# Side-chain substitutions in a minibinder for proteasome assembly chaperone 3

The starting design is an 87-residue minibinder that sets three helices against the strands and adjoining loops of its target, proteasome assembly chaperone 3 from Caenorhabditis.

Starting design: MSKDEEYKEDLRKRLVKLLLQLDGLPLEEVRKRVKESIKLVEEFIKEMVKDFGEEDRKKARRQAKIYKKASEEAFKEYEKERKERGQ

Target: MIKRVEFDGKVFNKGFSGYILYSTNSAWIWIGEKSITSIGLANFPLFSMLSDGGNTQREFIKSVALRLTKKSRFAQIFFTTDIECEDAIFWKELNELMTTKLTELAVE

A model of the two together, with the target as the first chain:
Amino acid sequence: MIKRVEFDGKVFNKGFSGYILYSTNSAWIWIGEKSITSIGLANFPLFSMLSDGGNTQREFIKSVALRLTKKSRFAQIFFTTDIECEDAIFWKELNELMTTKLTELAVE
Amino acid sequence: MSKDEEYKEDLRKRLVKLLLQLDGLPLEEVRKRVKESIKLVEEFIKEMVKDFGEEDRKKARRQAKIYKKASEEAFKEYEKERKERGQ
């Protein structure tokens, strides 16, 4: 059974919407405002870029997705976003926020 | 060969590597995880892209088709190789 969590989030001055769809072993995370420009698929330590938002975005998406699959109960993470940000600190804070959100999800 | 087909083939190869990490599980559990992954992507397209613009929805649907096809092909290849290894 697929479960859904919706939330709003903010890192520094940038607000966004969030969706998490999840099952036992996989989660699809969307963070953004209105679209998807990047889609990363992670199963630690493997990562694939399914939709490419650019070189800078690729490395940030990879880092977030891999850490989430390493730090959460989910063996597979789709991390998706329309956020374009070159500030590494933004992505680090987003990663911490999302780790907390995934930890809060109900365990069946 | 189209760009989408090249992308699908590259993804398929990467997905086979992922499935090899699951050799410790019963084959039926691996099959279940692949089906869950595809269903998760399909549910996102069905439920979550409603608020996106038309071009973004088309892009998302295209990527979901590529992922589904690559995943199905990867699992078929994985299943064949695993049976040939006697596992």

On the binder's first helix, Tyr7 and Leu11 meet target Leu50, while Leu18 and Gln21 lie against target Leu46. The second helix places Leu40, Val41, Phe44 and Met48 on a largely hydrophobic surface that includes target Tyr19, Leu21, Trp28, Trp30 and Phe78. Binder Phe52, in the following loop, and Tyr67, on the third helix, extend the interface.

All structures and outcomes here come from computation, not from laboratory measurement. Each variant makes one substitution in the working design, meaning the best binder so far.

1. How should the aspartate 56 to arginine variant rank against the working design in predicted binding? Below it. Asp56, on the third helix, lightly brushes target Lys34 and Ser35, and with arginine the binder cannot be placed reliably. A positive charge near the target's lysine is a plausible cause. Aspartate stays.

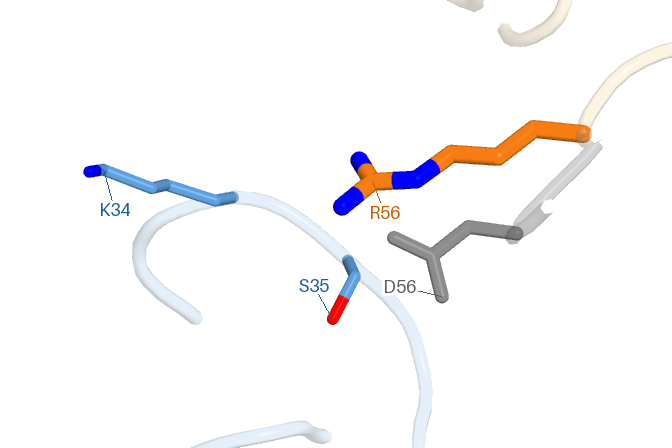
Aspartate 56 to arginine beside target Lys34 and Ser35, with the old side chain gray, the new one orange and target residues blue. Here and below, any dashes link polar atoms that lie close in one sampled model; only those that persist from model to model count as bonds in the text.

2. If glutamate 36 to lysine were the only change, would predicted binding remain the same? Yes, roughly. Glu36, on the second helix, grazes target Ser23 and Asn25, whereas lysine finds no lasting partner. The binder shifts, gaining first-helix contacts with target Phe47, Ser48 and Met49 while its Gln21 and Leu40 lose some of theirs. These changes may offset each other, and glutamate is retained.

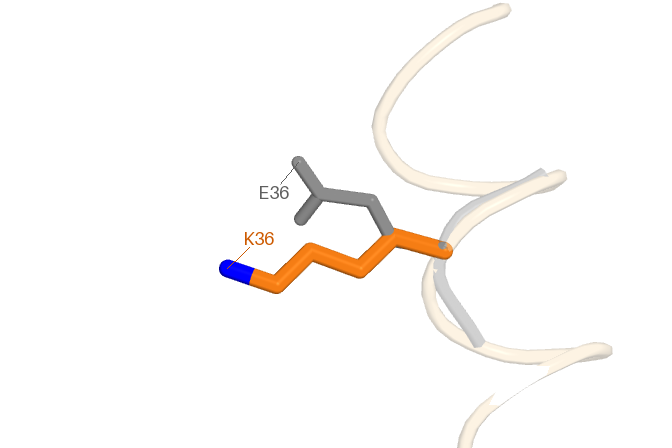
Glutamate 36 to lysine, with the old binder laid onto the new pose and no target residue near enough to draw.

3. How does serine 37 to histidine look for binding? Poor: predicted binding deteriorates. Ser37, on the second helix, just reaches target Gln76 and Phe78, and the histidine variant has no dependable binding position. The ring may need more room than this spot offers, so serine stays.

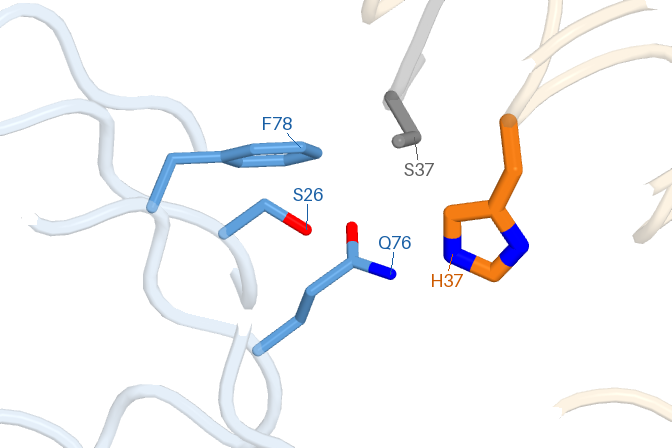
Serine 37 to histidine near target Ser26, Gln76 and Phe78.

4. Suppose someone changes phenylalanine 52 to leucine. Is that an upgrade for binding? No, a predicted downgrade. From its loop, Phe52 rests against target Trp30, Lys34, Ser35 and Ile36. With leucine, the binder's placement becomes uncertain. Leucine is also hydrophobic, which suggests that the broad, flat ring is what suits this patch. Phenylalanine is kept.

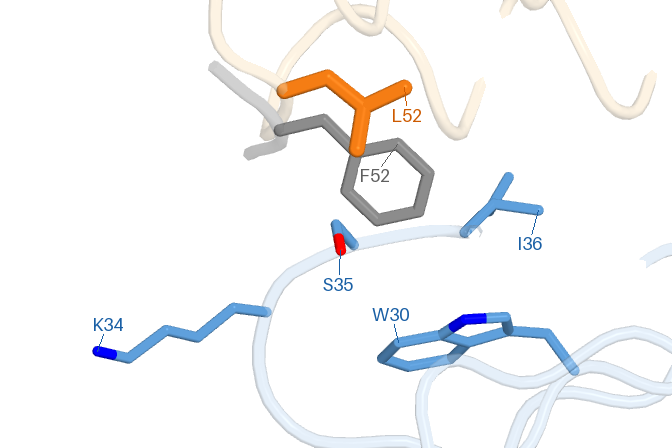
Phenylalanine 52 to leucine with target Trp30, Lys34, Ser35 and Ile36.

5. Is the design expected to bind better with lysine 39 to arginine? No, about the same. On the second helix, Lys39 skims target Ile2, and arginine lies more fully against it. Binder Glu36 also gains a hydrogen bond to target Ser23. The charge is preserved and the added contacts seem to count for little, so lysine stays.

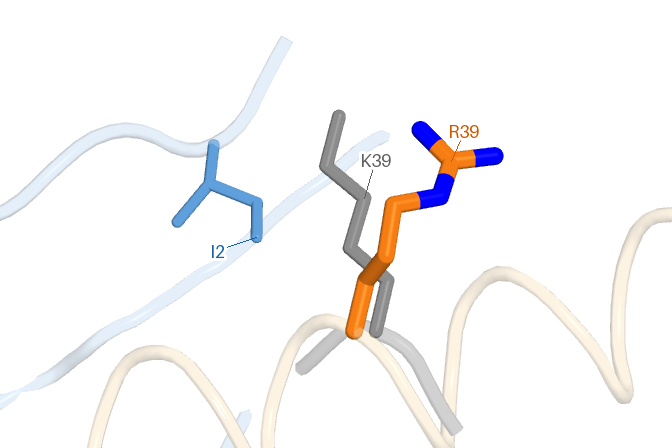
Lysine 39 to arginine beside target Ile2.

6. Does arginine 33 to leucine hurt binding? No, computed binding is essentially unchanged. Arg33, on the second helix, leans on target Asn25. Leucine instead touches target Gln76 and hydrogen bonds to it through the binder's backbone, while binder Glu36 gains hydrogen bonds to target Ser23 and Ser26. This looks like an even trade and is not carried forward.

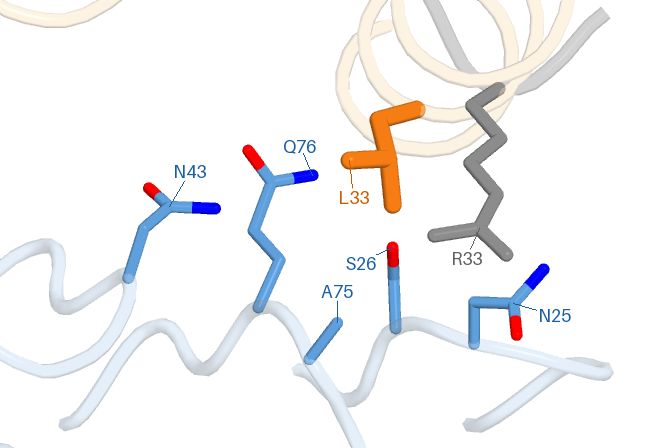
Arginine 33 to leucine near target Asn25, Ser26 and Gln76.

7. Where should the methionine 48 to tyrosine variant rank against the working design? Level with it in predicted binding. Met48, on the second helix, contacts target Tyr19. Tyrosine keeps that partner and also reaches target Glu6 and Leu21. The wider reach brings no evident benefit, and methionine remains.

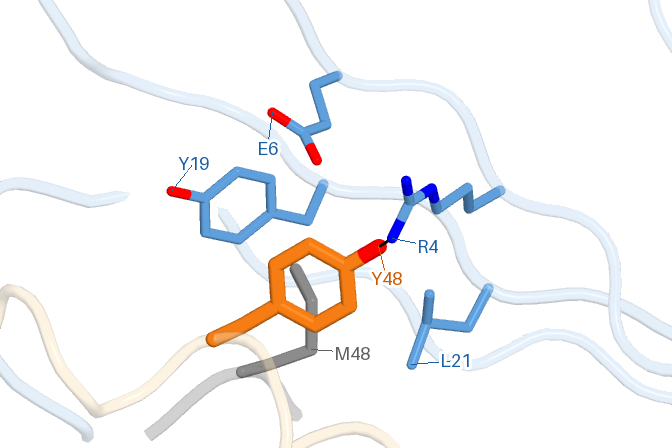
Methionine 48 to tyrosine with target Arg4, Glu6, Tyr19 and Leu21.

8. If tyrosine 67 to serine were the only difference, would binding remain the same? No, it is predicted to decrease. Tyr67, on the third helix, lies against target Leu50 and Phe78, and with serine no convincing bound arrangement emerges. A short polar side chain probably cannot cover these hydrophobic residues. Tyrosine stays.

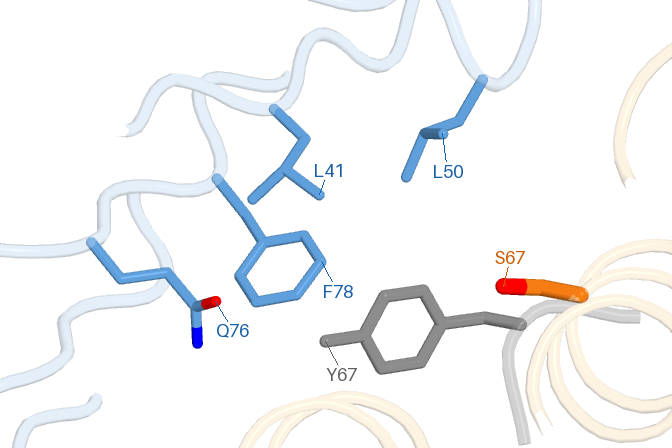
Tyrosine 67 to serine among target Leu41, Leu50, Gln76 and Phe78.

9. How does alanine 60 to leucine look for binding? Very promising: predicted binding improves greatly. Ala60, on the third helix, has no consistent contact with the target, whereas leucine reaches target Ile36. Elsewhere, binder Glu36 gains hydrogen bonds to target Ser23 and Asn25, and binder Leu11 leaves target Leu50. Leucine probably fills a hydrophobic gap that alanine leaves open. This variant becomes the working design.

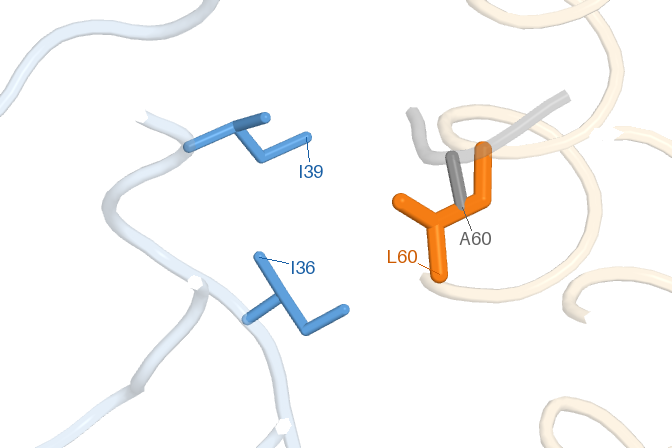
Alanine 60 to leucine beside target Ile36 and Ile39.

10. Suppose the substitution is glutamine 63 to leucine. Is that an upgrade? No, predicted binding is more of a wash. Gln63, on the third helix, only grazes target Ile39, Leu50 and Ser51, while leucine settles against target Trp28, Ile39 and Leu50. The binder also shifts, exchanging contacts along its first helix, which may cancel any local gain. The substitution is not adopted.

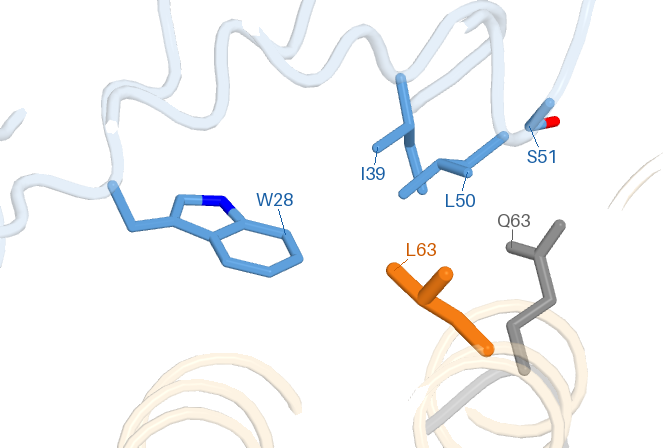
Glutamine 63 to leucine with target Trp28, Ile39, Leu50 and Ser51.

11. Is the design predicted to bind better with glutamine 21 to leucine? No, worse. Gln21, on the first helix, hydrogen bonds to the backbone of target Phe44 and rests on target Leu46. Leucine's side chain cannot form that bond and keeps no stable contact. The binder shifts, also losing hydrogen bonds to the backbone of target Met49 and Leu50. The amide may help position this helix, and glutamine stays.

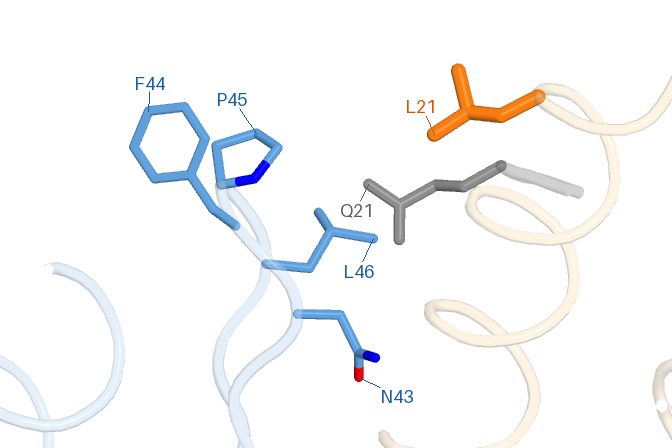
Glutamine 21 to leucine near target Asn43, Phe44, Pro45 and Leu46.

12. Does leucine 60 to glutamate hurt binding? Yes, it hurts predicted binding badly. Leu60 sits against target Ile36, but with glutamate the binder has no reliable placement. The likely reason is that a charged group would have to shed water in a hydrophobic spot, with little in return. Leucine is retained.

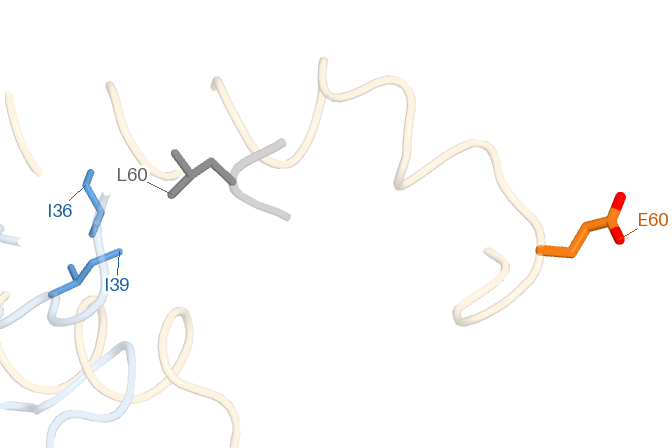
Leucine 60 to glutamate near target Ile36 and Ile39, with the variant laid onto the earlier design's pose.

13. How should the arginine 14 to asparagine variant rank in predicted binding? Above the working design. Arg14, on the first helix, hydrogen bonds to target Ser48 and the backbone of target Met49. Asparagine keeps a bond to Ser48, bonds to the backbone of target Phe47 and touches target Leu46. The binder shifts: its Tyr7 trades a backbone partner, target Leu50, for Asp52, and its Gln21 loses the bond to target Phe44. The shorter side chain may seat the helix better along this strand. Asn14 is carried forward alongside Leu60.

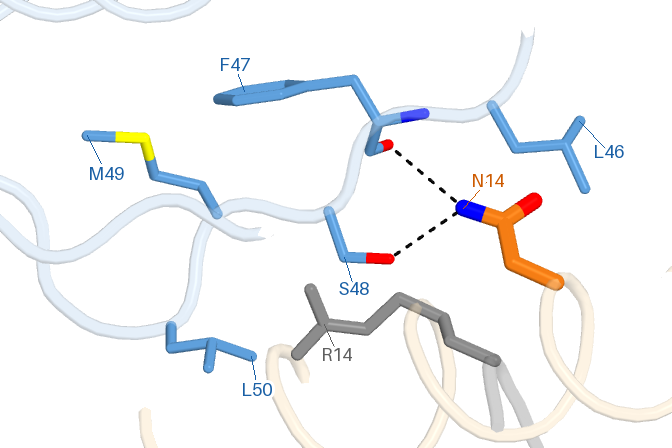
Arginine 14 to asparagine along target Leu46, Phe47, Ser48, Met49 and Leu50.

14. If aspartate 56 to lysine were the only difference from the working design, would binding remain the same? No, it is predicted to fall sharply. Asp56 now rests against target Ser35, whereas lysine only skims target Ser35 and Ile36. Contacts change elsewhere too, including loss of the bond from binder Tyr7 to target Asp52. As with arginine, a long, positive side chain seems ill suited to the loop bearing target Lys34. Aspartate stays.

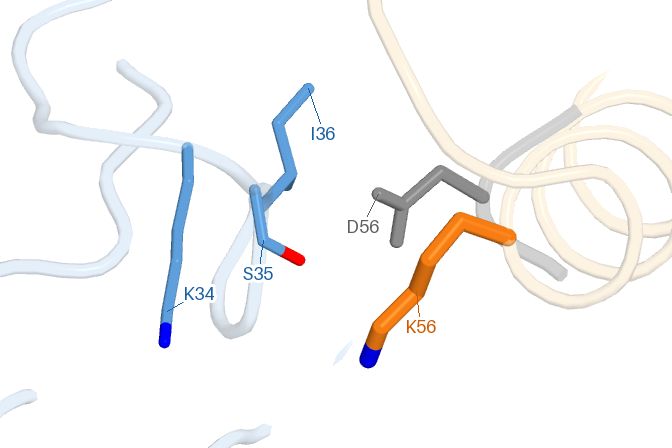
Aspartate 56 to lysine beside target Lys34, Ser35 and Ile36.

15. How does leucine 60 to methionine look for binding? Poor: modelled binding weakens. Both side chains contact target Ile36, so the local contacts do not explain the difference, though binder Asp51 loses its hydrogen bond to target Tyr19. Branched leucine may fit more snugly than flexible methionine, and it remains in place.

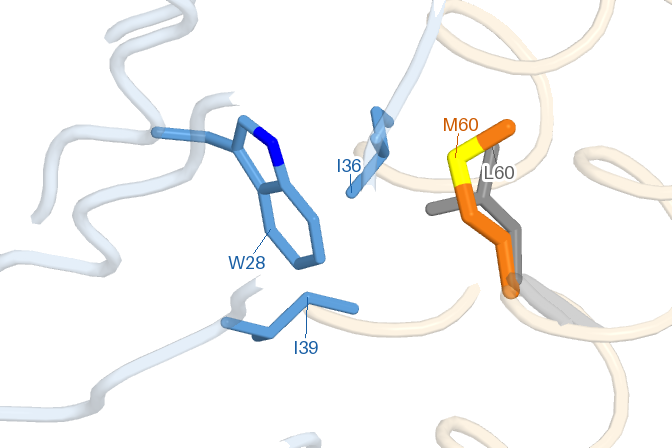
Leucine 60 to methionine with target Trp28, Ile36 and Ile39.

16. Suppose someone changes glutamine 63 to alanine. Is that an upgrade for binding? Yes, a predicted upgrade. In the working design, Gln63 touches target Leu50 and hydrogen bonds to its backbone. Alanine keeps the contact without the bond. Binder Asp56 gains a hydrogen bond to the backbone of target Ile36, while binder Leu11 loses contact with target Leu50. Since leucine at 63 brings no gain in an earlier design, small size may be what helps the third helix settle. Ala63 joins the working design.

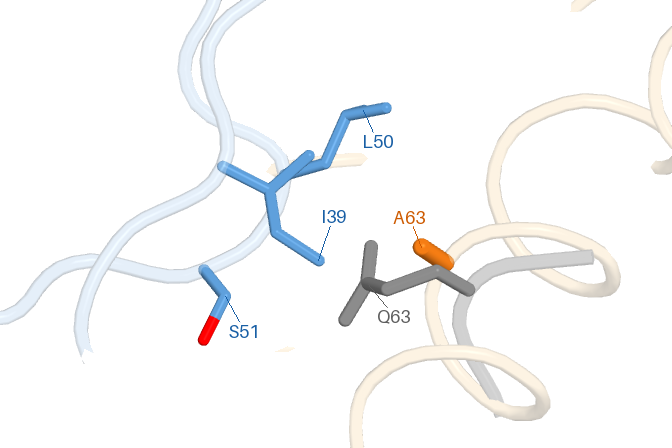
Glutamine 63 to alanine near target Ile39, Leu50 and Ser51.

17. Is the design expected to bind better with leucine 60 to tyrosine? No, about the same. Tyrosine keeps leucine's contact with target Ile36, adds target Trp28 and Ile39, and hydrogen bonds to target Thr80. However, binder Asp51 loses its bond to target Tyr19 and approaches the like charge of target Glu6, and binder Phe52 leaves target Lys34 and Ser35. Gains and losses may balance, and leucine stays.

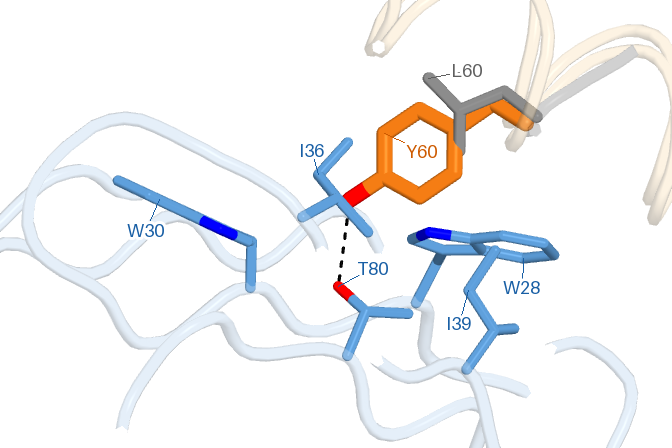
Leucine 60 to tyrosine among target Trp28, Trp30, Ile36, Ile39 and Thr80.

18. Does glutamate 47 to isoleucine hurt binding? No, predicted binding is essentially unchanged. Glu47, on the second helix, just brushes target Leu21, while isoleucine lies against both target Ile2 and Leu21. Extra hydrophobic contact appears to add little here, so glutamate is kept.

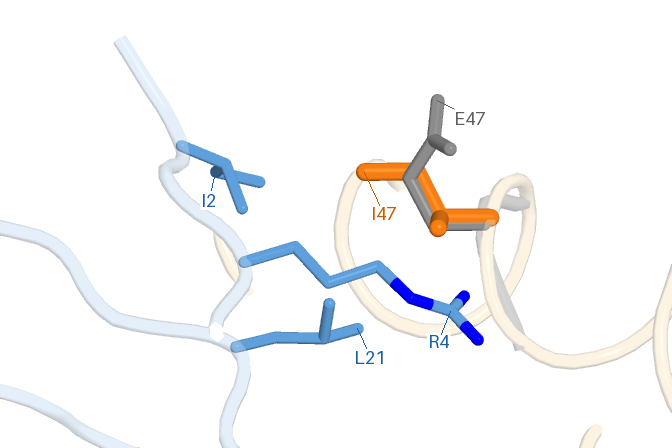
Glutamate 47 to isoleucine beside target Ile2, Arg4 and Leu21.

The best design overall combines alanine 60 to leucine, arginine 14 to asparagine and glutamine 63 to alanine. It ranks far above the starting design in predicted binding, and its interface is modelled with confidence.

Final design: MSKDEEYKEDLRKNLVKLLLQLDGLPLEEVRKRVKESIKLVEEFIKEMVKDFGEEDRKKLRRAAKIYKKASEEAFKEYEKERKERGQ

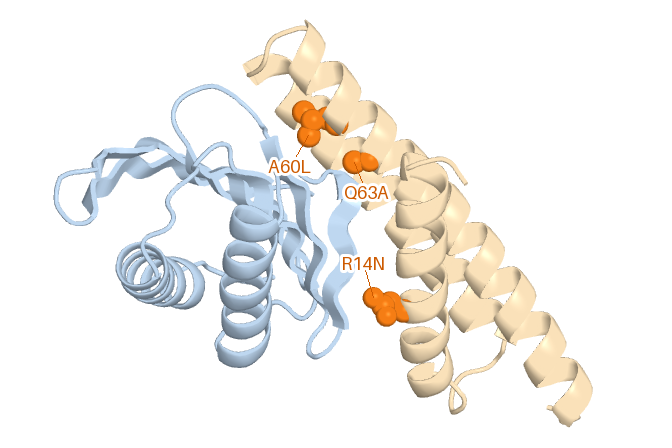
The whole final complex, with the target pale blue, the binder pale orange and the substituted side chains Asn14, Leu60 and Ala63 as orange spheres.

Against this target, the predictions favor broad hydrophobic coverage supported by hydrogen bonds to the target's backbone. Binder Phe44, Ile45 and Met48 cover the area around target Trp28. Aromatic rings are preferred over the smaller replacements tried at binder position 52, beside target Trp30, and position 67, against target Leu41 and Phe78. The largest gain comes from leucine at binder position 60, facing target Ile36. Tyrosine does about as well there, methionine worse, and alanine or glutamate far worse.

Along the target strand from Leu46 to Ser51, the predictions favor a short amide, asparagine, at binder position 14, with binder Tyr7, Leu11 and Leu18 making contacts alongside. They also favor alanine at binder position 63, serine over histidine at 37, and aspartate at 56. Glutamine outranks leucine at 21, although that comparison precedes the shift that removes its hydrogen bond.

The predictions argue against positive side chains at binder position 56, a negative one at 60, and removing the rings at 52 or 67. They are largely indifferent to the substitutions tried at 33, 36, 39, 47 and 48, several of which add contacts, so what they appear to favor is a side chain whose size and chemistry match its particular spot.